# Designing a minibinder for a bacterial metal-binding protein

The target is a metal-binding protein from Pseudomonadota, or possibly one domain of it.

Target sequence: MQCTCNAKGDLVEIGQSYTAFVAGMRCLATADWVKLLQCPGCGQLWRTDEWDKYQALYARKLDSPEGWESADMESMIKLRIVENHGGLDTSACLAKDCKQLVLKGRAYCVDHFYETGARG

Starting 71-residue binder: SNKILEILERIEELAKDNEQAKKILKNAKNPKELKEHFVDIPRYPKDEEKRKELVDLSIEFYKELKEELKQ

Predicted starting complex, target first:
């Protein structure tokens, strides 16, 4: 069992395991705060999310390195955030001029929650 | 940066009368660590206008932090 990429979904939360996750991969490229990684065992490509200069909270599987810098992760992460909160509540987001419903138990809709840099 | 510090000072002012919010701010050791916990702060003040401002400031904080670190 040299790698576990096949056992993982298309989006993986790596915030608690970022250093180990990256250390187990070959880094093919870096652009600003995002990395293109490849598992040396199975060849699976991964893209980290744009969160911080030295760390990321998610990694997404890619089928090809083409267009990796602009590959969508935001939509996938937002769906995971909604899932992790158990859905939405009935009140409106408190951000200026926002009419979207808040994440359950929060003061933010998923879009503004994401804009805070929070991911979980 | 001066703008990030201004945002943090305003957040501290808005949270000063709430012990849970103050505890969150006190326990953070740096701006990066604080950003993971900002989304918890607006849960505690009862004044809705203060809560709205805290929400807007937390969004602004991350935007400013990213711009500062990316040059």

Helices 3 and 4 of the binder cover a site made mostly of loops. On the target, one side presents Trp33 and Trp51 among the acidic Asp32, Glu50 and Asp52. The other presents Leu94 to Lys96, Gly105 to Tyr108, and the stretch from His112 to Arg119.

All structures and shifts in binding described here are computed, with no measurement to confirm them. Each mutant is built from the current lead, the best design so far, and compared with it. Changes are always to binder residues.

## The contact face of helices 3 and 4

Problem: Lys70, at the end of helix 4, lies against target Trp33 and forms a salt bridge with target Glu50. What follows from changing Lys70 to Arg?

Solution: The change is predicted to be tolerated, and the starting design remains the lead. Arginine keeps both interactions, and binder Leu69 now meets target Asp52. One long, positive side chain apparently stands in for the other.

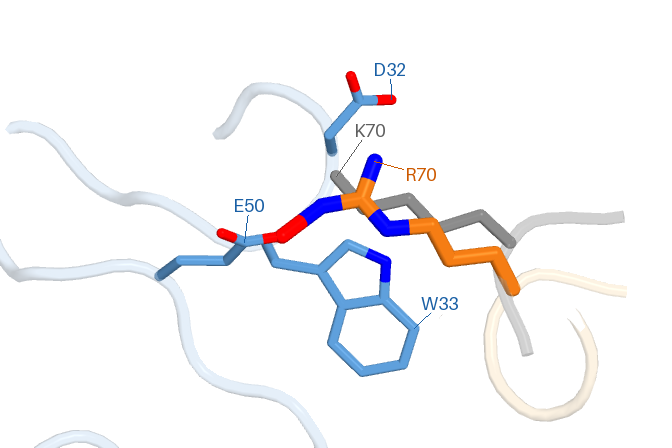
Lys70 to Arg beside target Asp32, Trp33 and Glu50, with the old side chain gray, the new one orange and target residues blue. These views use one predicted model apiece and draw its polar contacts as dashes; some don't hold up in repeat predictions, and the text doesn't count them.

Problem: A mutant combines Asp40 to Glu, Lys52 to Tyr, Asp56 to Met and Tyr62 to His. The original residues respectively pair with target Arg106, touch Leu94, hydrogen-bond to the Lys96 backbone, and cover Thr116 and Gly117 while bonding to the Trp51 backbone. How does it compare?

Solution: It is predicted to bind far worse. The model cannot place it reliably on the target, so its contacts are unknown and no single change can be blamed.

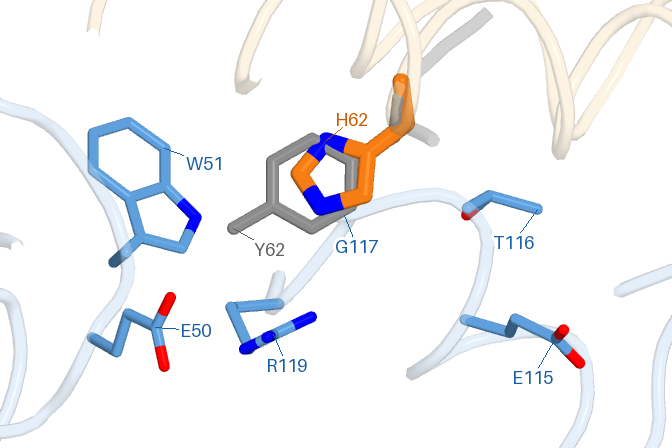
Tyr62 to His, with target Glu50, Trp51, Thr116 and Gly117.

Problem: Binder Arg43 and Leu54 graze target Gly105 and Tyr108, respectively. Binder Arg51 rests on target Leu94, and Asp56 bonds to the target's Lys96 backbone. What is the effect of Arg43 to Lys, Arg51 to Tyr, Leu54 to Val and Asp56 to Ile?

Solution: Predicted affinity decreases sharply, and no dependable binding position emerges. Isoleucine's side chain cannot make aspartate's hydrogen bond, which may be part of the cost.

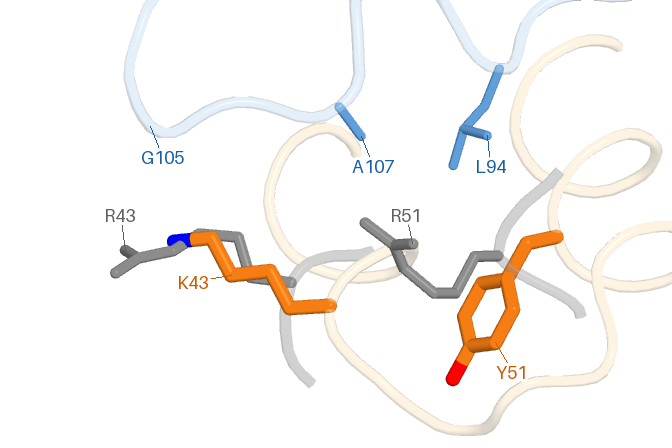
Arg43 to Lys and Arg51 to Tyr, near target Leu94, Gly105 and Ala107.

## Helix 3 and its neighbours

Problem: Val39 sits in a largely hydrophobic patch formed by target Tyr108, Phe113, Thr116 and Ala118. What does Val39 to Pro do?

Solution: It is predicted to impair binding. Proline touches the same residues, and binder Lys32 gains contact with target Trp51, so lost partners are not the explanation. Proline lacks a backbone amide hydrogen and may distort helix 3.

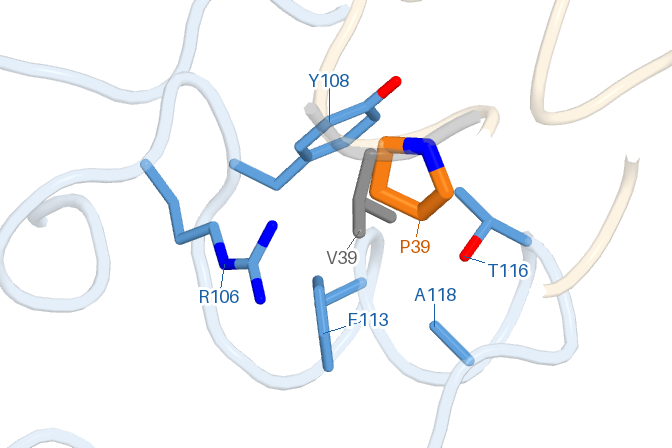
Val39 to Pro among target Tyr108, Phe113, Thr116 and Ala118.

Problem: Consider Asp40 to Gln, Pro42 to Asn, Lys52 to Tyr and Lys66 to Tyr. In the lead, Asp40 pairs with target Arg106, Pro42 meets target Tyr108, Lys52 meets target Leu94, and Lys66 touches target Trp33 while pairing with Glu50. What is expected?

Solution: The set is predicted to be very damaging, and the mutant's placement is uncertain. Removing the charges at binder positions 40 and 66 rules out their salt bridges, although the other changes could matter as much.

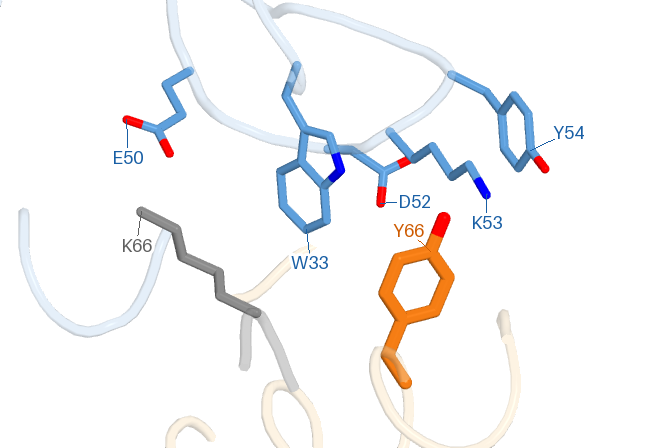
Lys66 to Tyr, overlaid on the lead's pose near target Trp33, Glu50 and Asp52.

Problem: Binder Lys32 pairs with target Asp52, Val39 fills the target's Phe113 patch, Pro42 meets target Tyr108, and Glu48 brushes target Leu94. How do Lys32 to Ile, Val39 to Asp, Pro42 to Tyr and Glu48 to Trp fare together?

Solution: They are predicted to impair binding severely, leaving no trustworthy model of the complex. Burying a charged aspartate against aromatic rings is a plausible cause, but it is not tested alone.

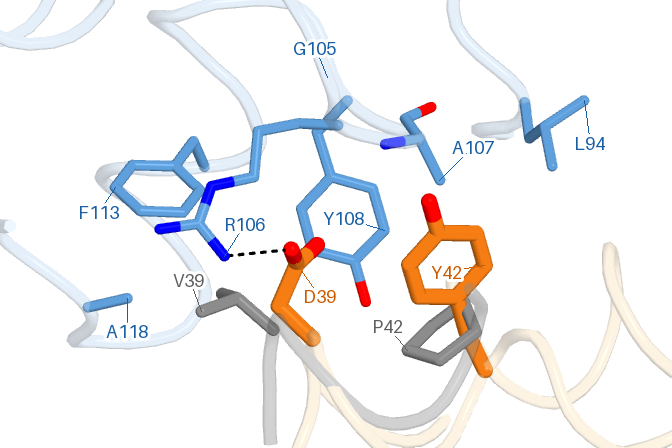
Val39 to Asp and Pro42 to Tyr, with target Arg106, Tyr108, Phe113 and Ala118.

Problem: Glu36 lies against the ring of target Trp51. What happens with Glu36 to Tyr?

Solution: Predicted affinity decreases. The tyrosine finds no stable partner on the target, although binder Lys70 gains a salt bridge to target Asp32. The bulky ring may fit poorly here; being near a tryptophan does not ensure stacking.

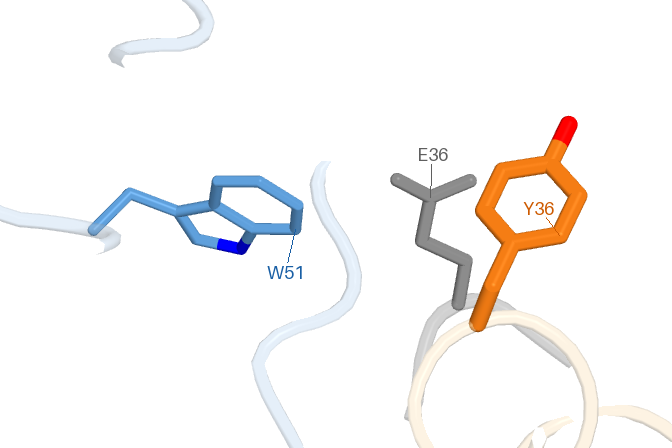
Glu36 to Tyr beside target Trp51.

## The tryptophans and their acidic surroundings

Problem: Lys70 offers both a carbon chain to target Trp33 and a charge to target Glu50. How does Lys70 to Met compare?

Solution: It is predicted to be harmless, though no improvement, so the lead is unchanged. Methionine keeps the Trp33 contact and gives up the salt bridge. This suggests that the charge is dispensable when a long side chain still covers the ring.

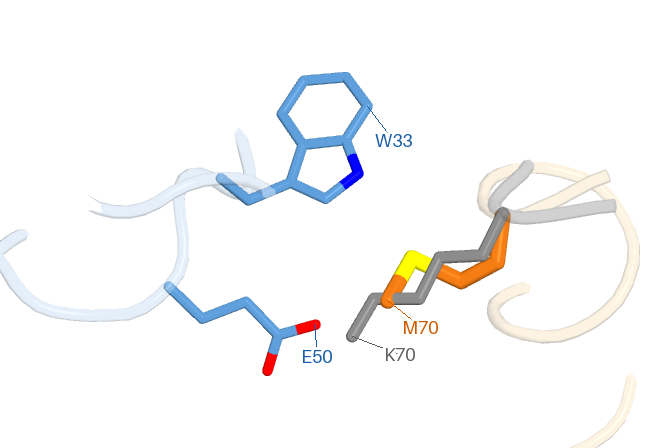
Lys70 to Met, with target Trp33 and Glu50.

Problem: A mutant carries Lys32 to Arg, Glu36 to Leu, Leu54 to Ile and Lys70 to Arg. The old residues respectively pair with target Asp52, touch Trp51, graze Tyr108, and engage Trp33 and Glu50. What is the result?

Solution: The combination is predicted to improve binding and becomes the current lead, with all four changes carried forward. Binder Arg32 keeps target Asp52 and adds Tyr54, while Arg70 keeps its partners and adds a salt bridge to target Asp32. Binder Pro42 also reaches target Ala107. Ile54 still only grazes the target, and Leu36 has no lasting contact, so losing Trp51 cannot by itself explain the earlier result with Tyr36.

Arginine's broad, flat charged group suits acids set among aromatic rings and may account for the gain. No change can claim the credit, however, and Arg70 alone made no predicted difference.

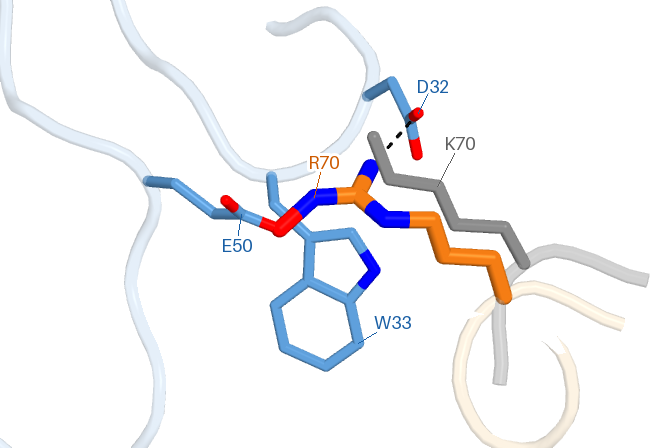
Lys70 to Arg within the combined mutant, with target Asp32, Trp33 and Glu50.

Problem: In this lead, Lys35 pairs with target Asp52, Val39 occupies the target's Phe113 patch, Tyr62 covers target Thr116 and Gly117, and Lys66 has no regular partner. What comes of Lys35 to Arg, Val39 to Leu, Tyr62 to His and Lys66 to His?

Solution: This mutant is predicted to bind worse, despite many new contacts. Arg35 trades the salt bridge for a bond to the target's Asp52 backbone and touches Tyr54. Leu39 leaves target Tyr108 and Thr116 and reaches Tyr54, Gln55 and Arg106. His62 bonds to the target's Thr116 backbone, and His66 meets target Trp33 and Asp52.

Meanwhile, binder Arg32 loses target Tyr54 and Pro42 loses target Ala107. The larger side chains on helix 3 may shift it into a poorer fit.

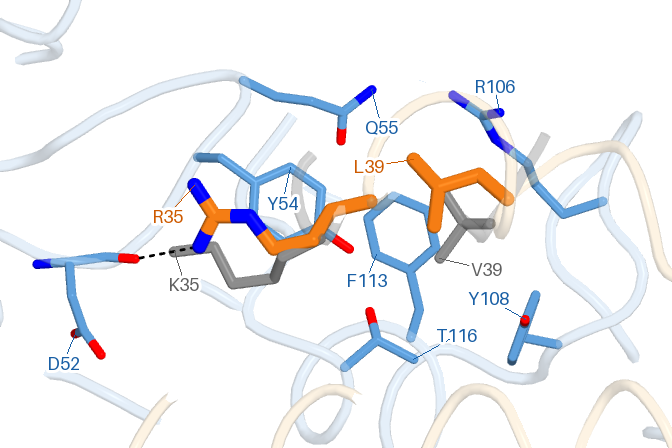
Val39 to Leu and Lys35 to Arg, with target Asp52, Tyr54, Tyr108 and Phe113.

Problem: Take Val39 to Ala, Asp40 to Glu, Tyr62 to Glu and Arg70 to Lys. These alter the residues facing the target's Phe113 patch, Arg106, Thr116 and Gly117, and Trp33 with its flanking acids, respectively. How does binding respond?

Solution: Predicted affinity decreases steeply. Ala39 retains only target Phe113, Lys70 hardly reaches the target, and binder Arg32 loses its salt bridge. Glu40 and Glu62 keep their predecessors' partners. An underfilled patch and weaker charge pairing probably outweigh small gains elsewhere, such as binder Ile59 touching target Glu115.

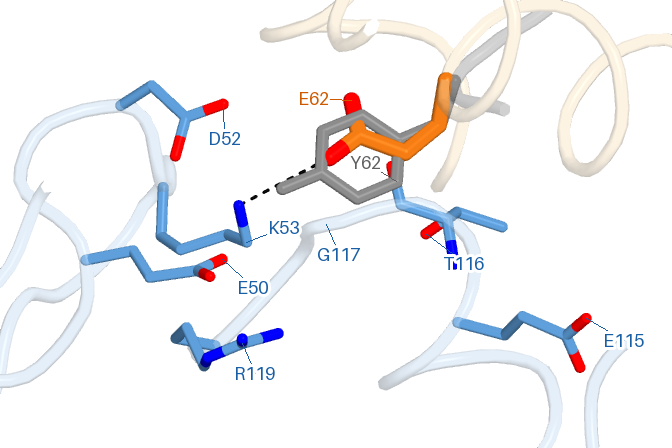
Tyr62 to Glu, with target Glu50, Asp52, Thr116 and Gly117.

Problem: Binder Arg32 engages target Asp52 and Tyr54. Arg43 bonds to the target's Gly105 backbone and lies against the similarly charged Arg106. Tyr62 covers target Thr116 and Gly117, and Leu69 skims target Trp33 and Asp52. What about Arg32 to Lys, Arg43 to Asp, Tyr62 to Lys and Leu69 to Phe?

Solution: Together they are predicted to be highly harmful, and the model finds no convincing docking position. Any benefit from offering target Arg106 an opposite charge is hidden, and the cause of the loss remains unresolved.

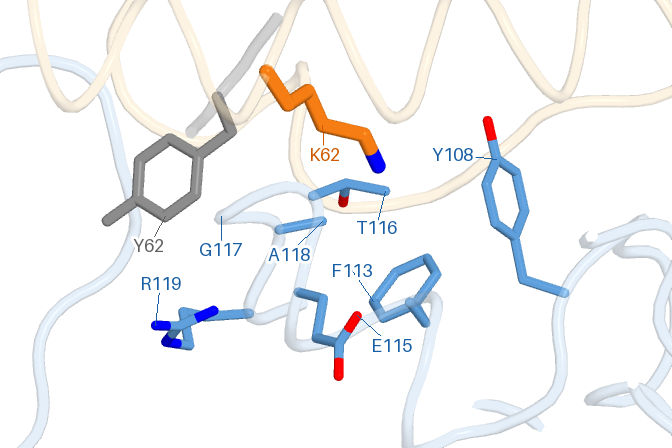
Tyr62 to Lys, overlaid on the lead's pose near target Phe113, Glu115, Thr116 and Gly117.

Problem: Asn30, in a binder loop, makes no stable target contact. Lys52 meets target Leu94, Asp56 bonds to the target's Lys96 backbone, and Arg70 engages target Asp32, Trp33 and Glu50. What follows from Asn30 to Leu, Lys52 to Arg, Asp56 to Asn and Arg70 to Asp?

Solution: The changes are predicted to be damaging. Leu30 stays unengaged, Arg52 keeps target Leu94, and Asn56 keeps the hydrogen bond while settling against target Ala95 and Lys96. Asp70 touches and hydrogen-bonds to target Trp33 but loses the salt bridges. Since neutral methionine was tolerated here, repulsion from the target's acids is a likelier cause than the missing positive charge alone.

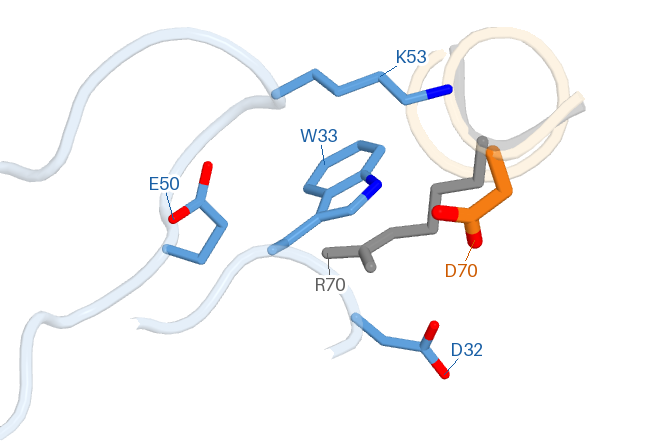
Arg70 to Asp among target Asp32, Trp33, Glu50 and Lys53.

## Helix 1 and the Trp51 contact

Problem: Ile11 belongs to helix 1 and has no steady contact with the target. What does Ile11 to Val do?

Solution: It is predicted to be advantageous, and this mutant becomes the current lead. Valine makes no steady target contact either, so the interface does not explain the gain. A slightly smaller side chain might adjust how the binder's helices fit together.

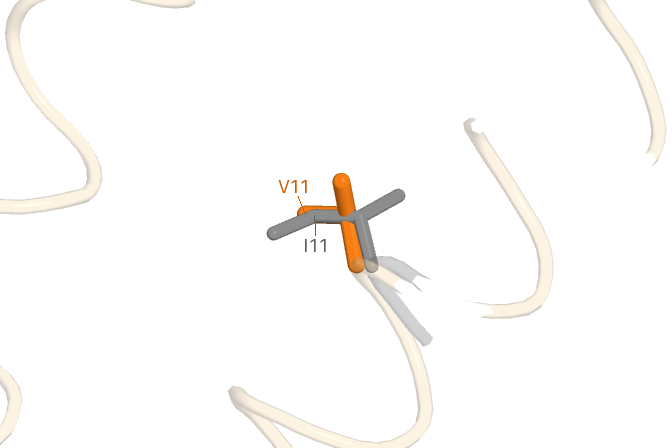
Ile11 to Val, with no target residue close enough to be drawn.

Problem: In the Val11 lead, Lys35 rests on target Trp51 and pairs with target Asp52. What is the effect of Lys35 to Leu?

Solution: The change is predicted to be tolerated, without displacing the lead. Leucine keeps Trp51 and forfeits the salt bridge. As at binder position 70, nonpolar contact with a tryptophan seems able to compensate for the charge.

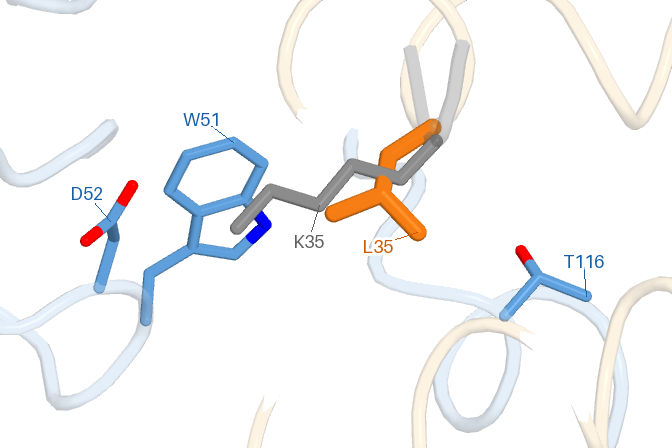
Lys35 to Leu, with target Trp51, Asp52 and Thr116.

## Helix 4, from the Leu94 loop to Trp33

Problem: Val55 nestles among target Leu94, Ala95 and Tyr108. How does Val55 to Met fare?

Solution: It is predicted to bind worse. Methionine keeps those partners and adds target Cys93 and Ala107, but binder Pro42 loses Ala107 and Asp56 loses its bond to the target's Lys96 backbone. The longer side chain probably crowds its neighbours out of position.

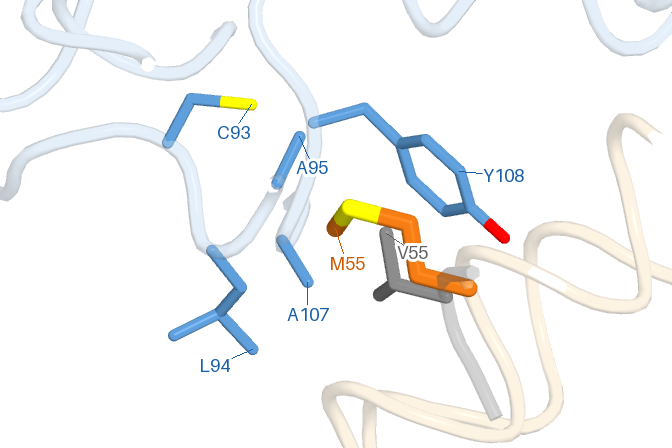
Val55 to Met among target Cys93, Leu94, Ala95, Ala107 and Tyr108.

Problem: Lys52 meets target Leu94 and Ile59 meets target His112. Leu69 and Arg70 now both touch target Trp33, with the Leu69 backbone bonding to target Lys53 and Arg70 pairing with target Asp32. What happens with Lys52 to Leu, Ile59 to Val, Leu69 to Arg and Arg70 to Leu?

Solution: Predicted affinity decreases greatly, and the binder cannot be placed with confidence. Contacts at both ends of helix 4 are altered at once, so the responsible change cannot be identified.

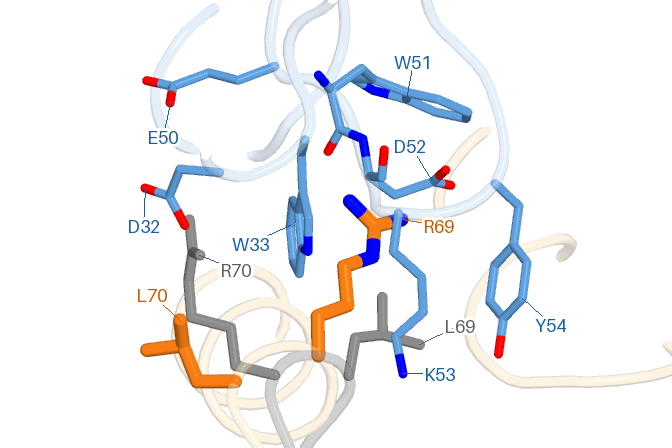
Leu69 to Arg and Arg70 to Leu, overlaid on the lead's pose near target Asp32, Trp33, Glu50 and Lys53.

Problem: Ser58 hydrogen-bonds to target Tyr108, Ile59 lies against target His112, and Lys66 and Leu69 touch target Trp33. What is expected of Ser58 to Thr, Ile59 to Gln, Lys66 to Leu and Leu69 to Glu?

Solution: The mutant is predicted to bind much worse, with no reliable pose to inspect. Making binder positions 59 and 69 polar may weaken packing, and Glu69 would bring negative charge toward an acidic region.

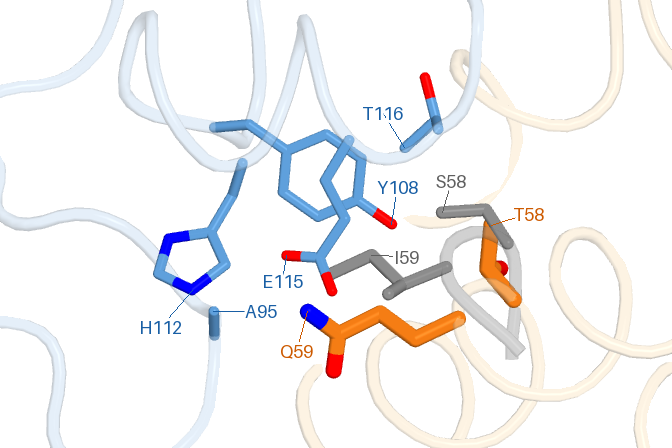
Ile59 to Gln and Ser58 to Thr, with target Ala95, Tyr108, His112 and Thr116.

Problem: Binder Lys52 lies alongside target Leu94. What does Lys52 to Tyr do on its own?

Solution: It is predicted to be strongly damaging. Tyrosine still touches Leu94, binder Lys66 gains a salt bridge to target Glu50, and binder Arg43 no longer holds its charge near target Arg106. These contacts do not explain the loss. The same change may have contributed to the poor predictions for the two earlier mutants containing it.

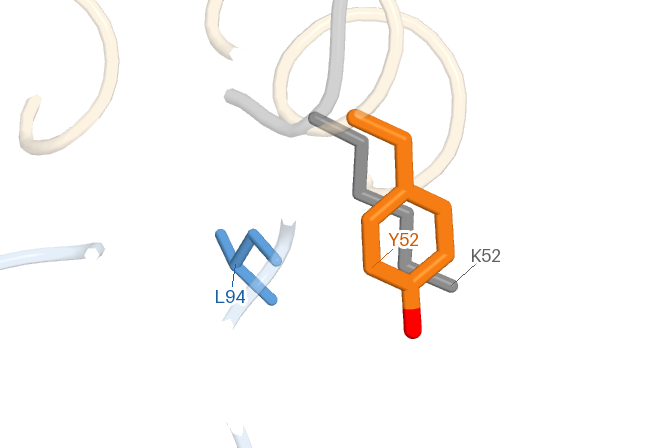
Lys52 to Tyr beside target Leu94.

## The resulting interface

The best design overall is the Val11 lead, which is predicted to bind better than the starting design. It carries Ile11 to Val, Lys32 to Arg, Glu36 to Leu, Leu54 to Ile and Lys70 to Arg.

Final sequence: SNKILEILERVEELAKDNEQAKKILKNAKNPRELKLHFVDIPRYPKDEEKRKEIVDLSIEFYKELKEELRQ

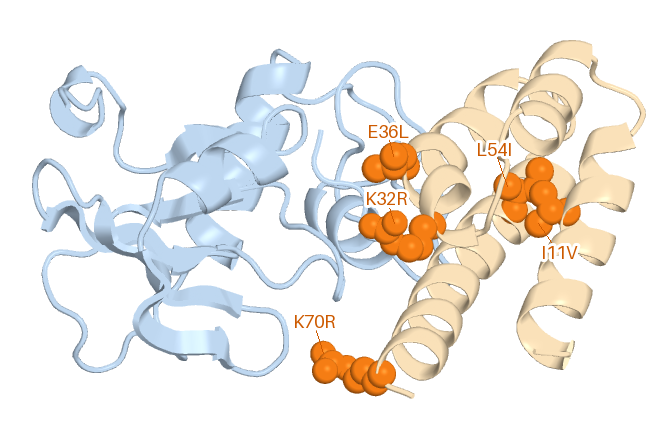
The whole final complex, with the target pale blue, the binder pale orange and side chains that differ from the start as orange spheres.

The predictions favor compact hydrophobic side chains at the centre of the interface: binder Val39 against target Tyr108, Phe113, Thr116 and Ala118, and binder Val55 against target Leu94, Ala95 and Tyr108. Around them, the best design retains Pro42, Ile59 and Tyr62 for packing, Asp40 opposite target Arg106, and hydrogen bonds from Arg43, Asp56 and Ser58. These supporting positions are changed only in groups, so their individual needs are less certain.

Toward the target's tryptophans and acids, the predictions favor side chains that can lie against a ring, often with a positive tip. Binder Arg32 and Arg70 do this as part of a favorable combination, while leucine at 35 and methionine at 70 are tolerated. Away from the target, valine is preferred to isoleucine at 11.

The predictions argue against proline at binder position 39, methionine at 55, and tyrosine at 36 or especially 52. More tentatively, they disfavor acidic residues at 39, 62, 69 and 70. Against this target, they favor side chains that preserve the existing fit over larger ones that simply touch more of it.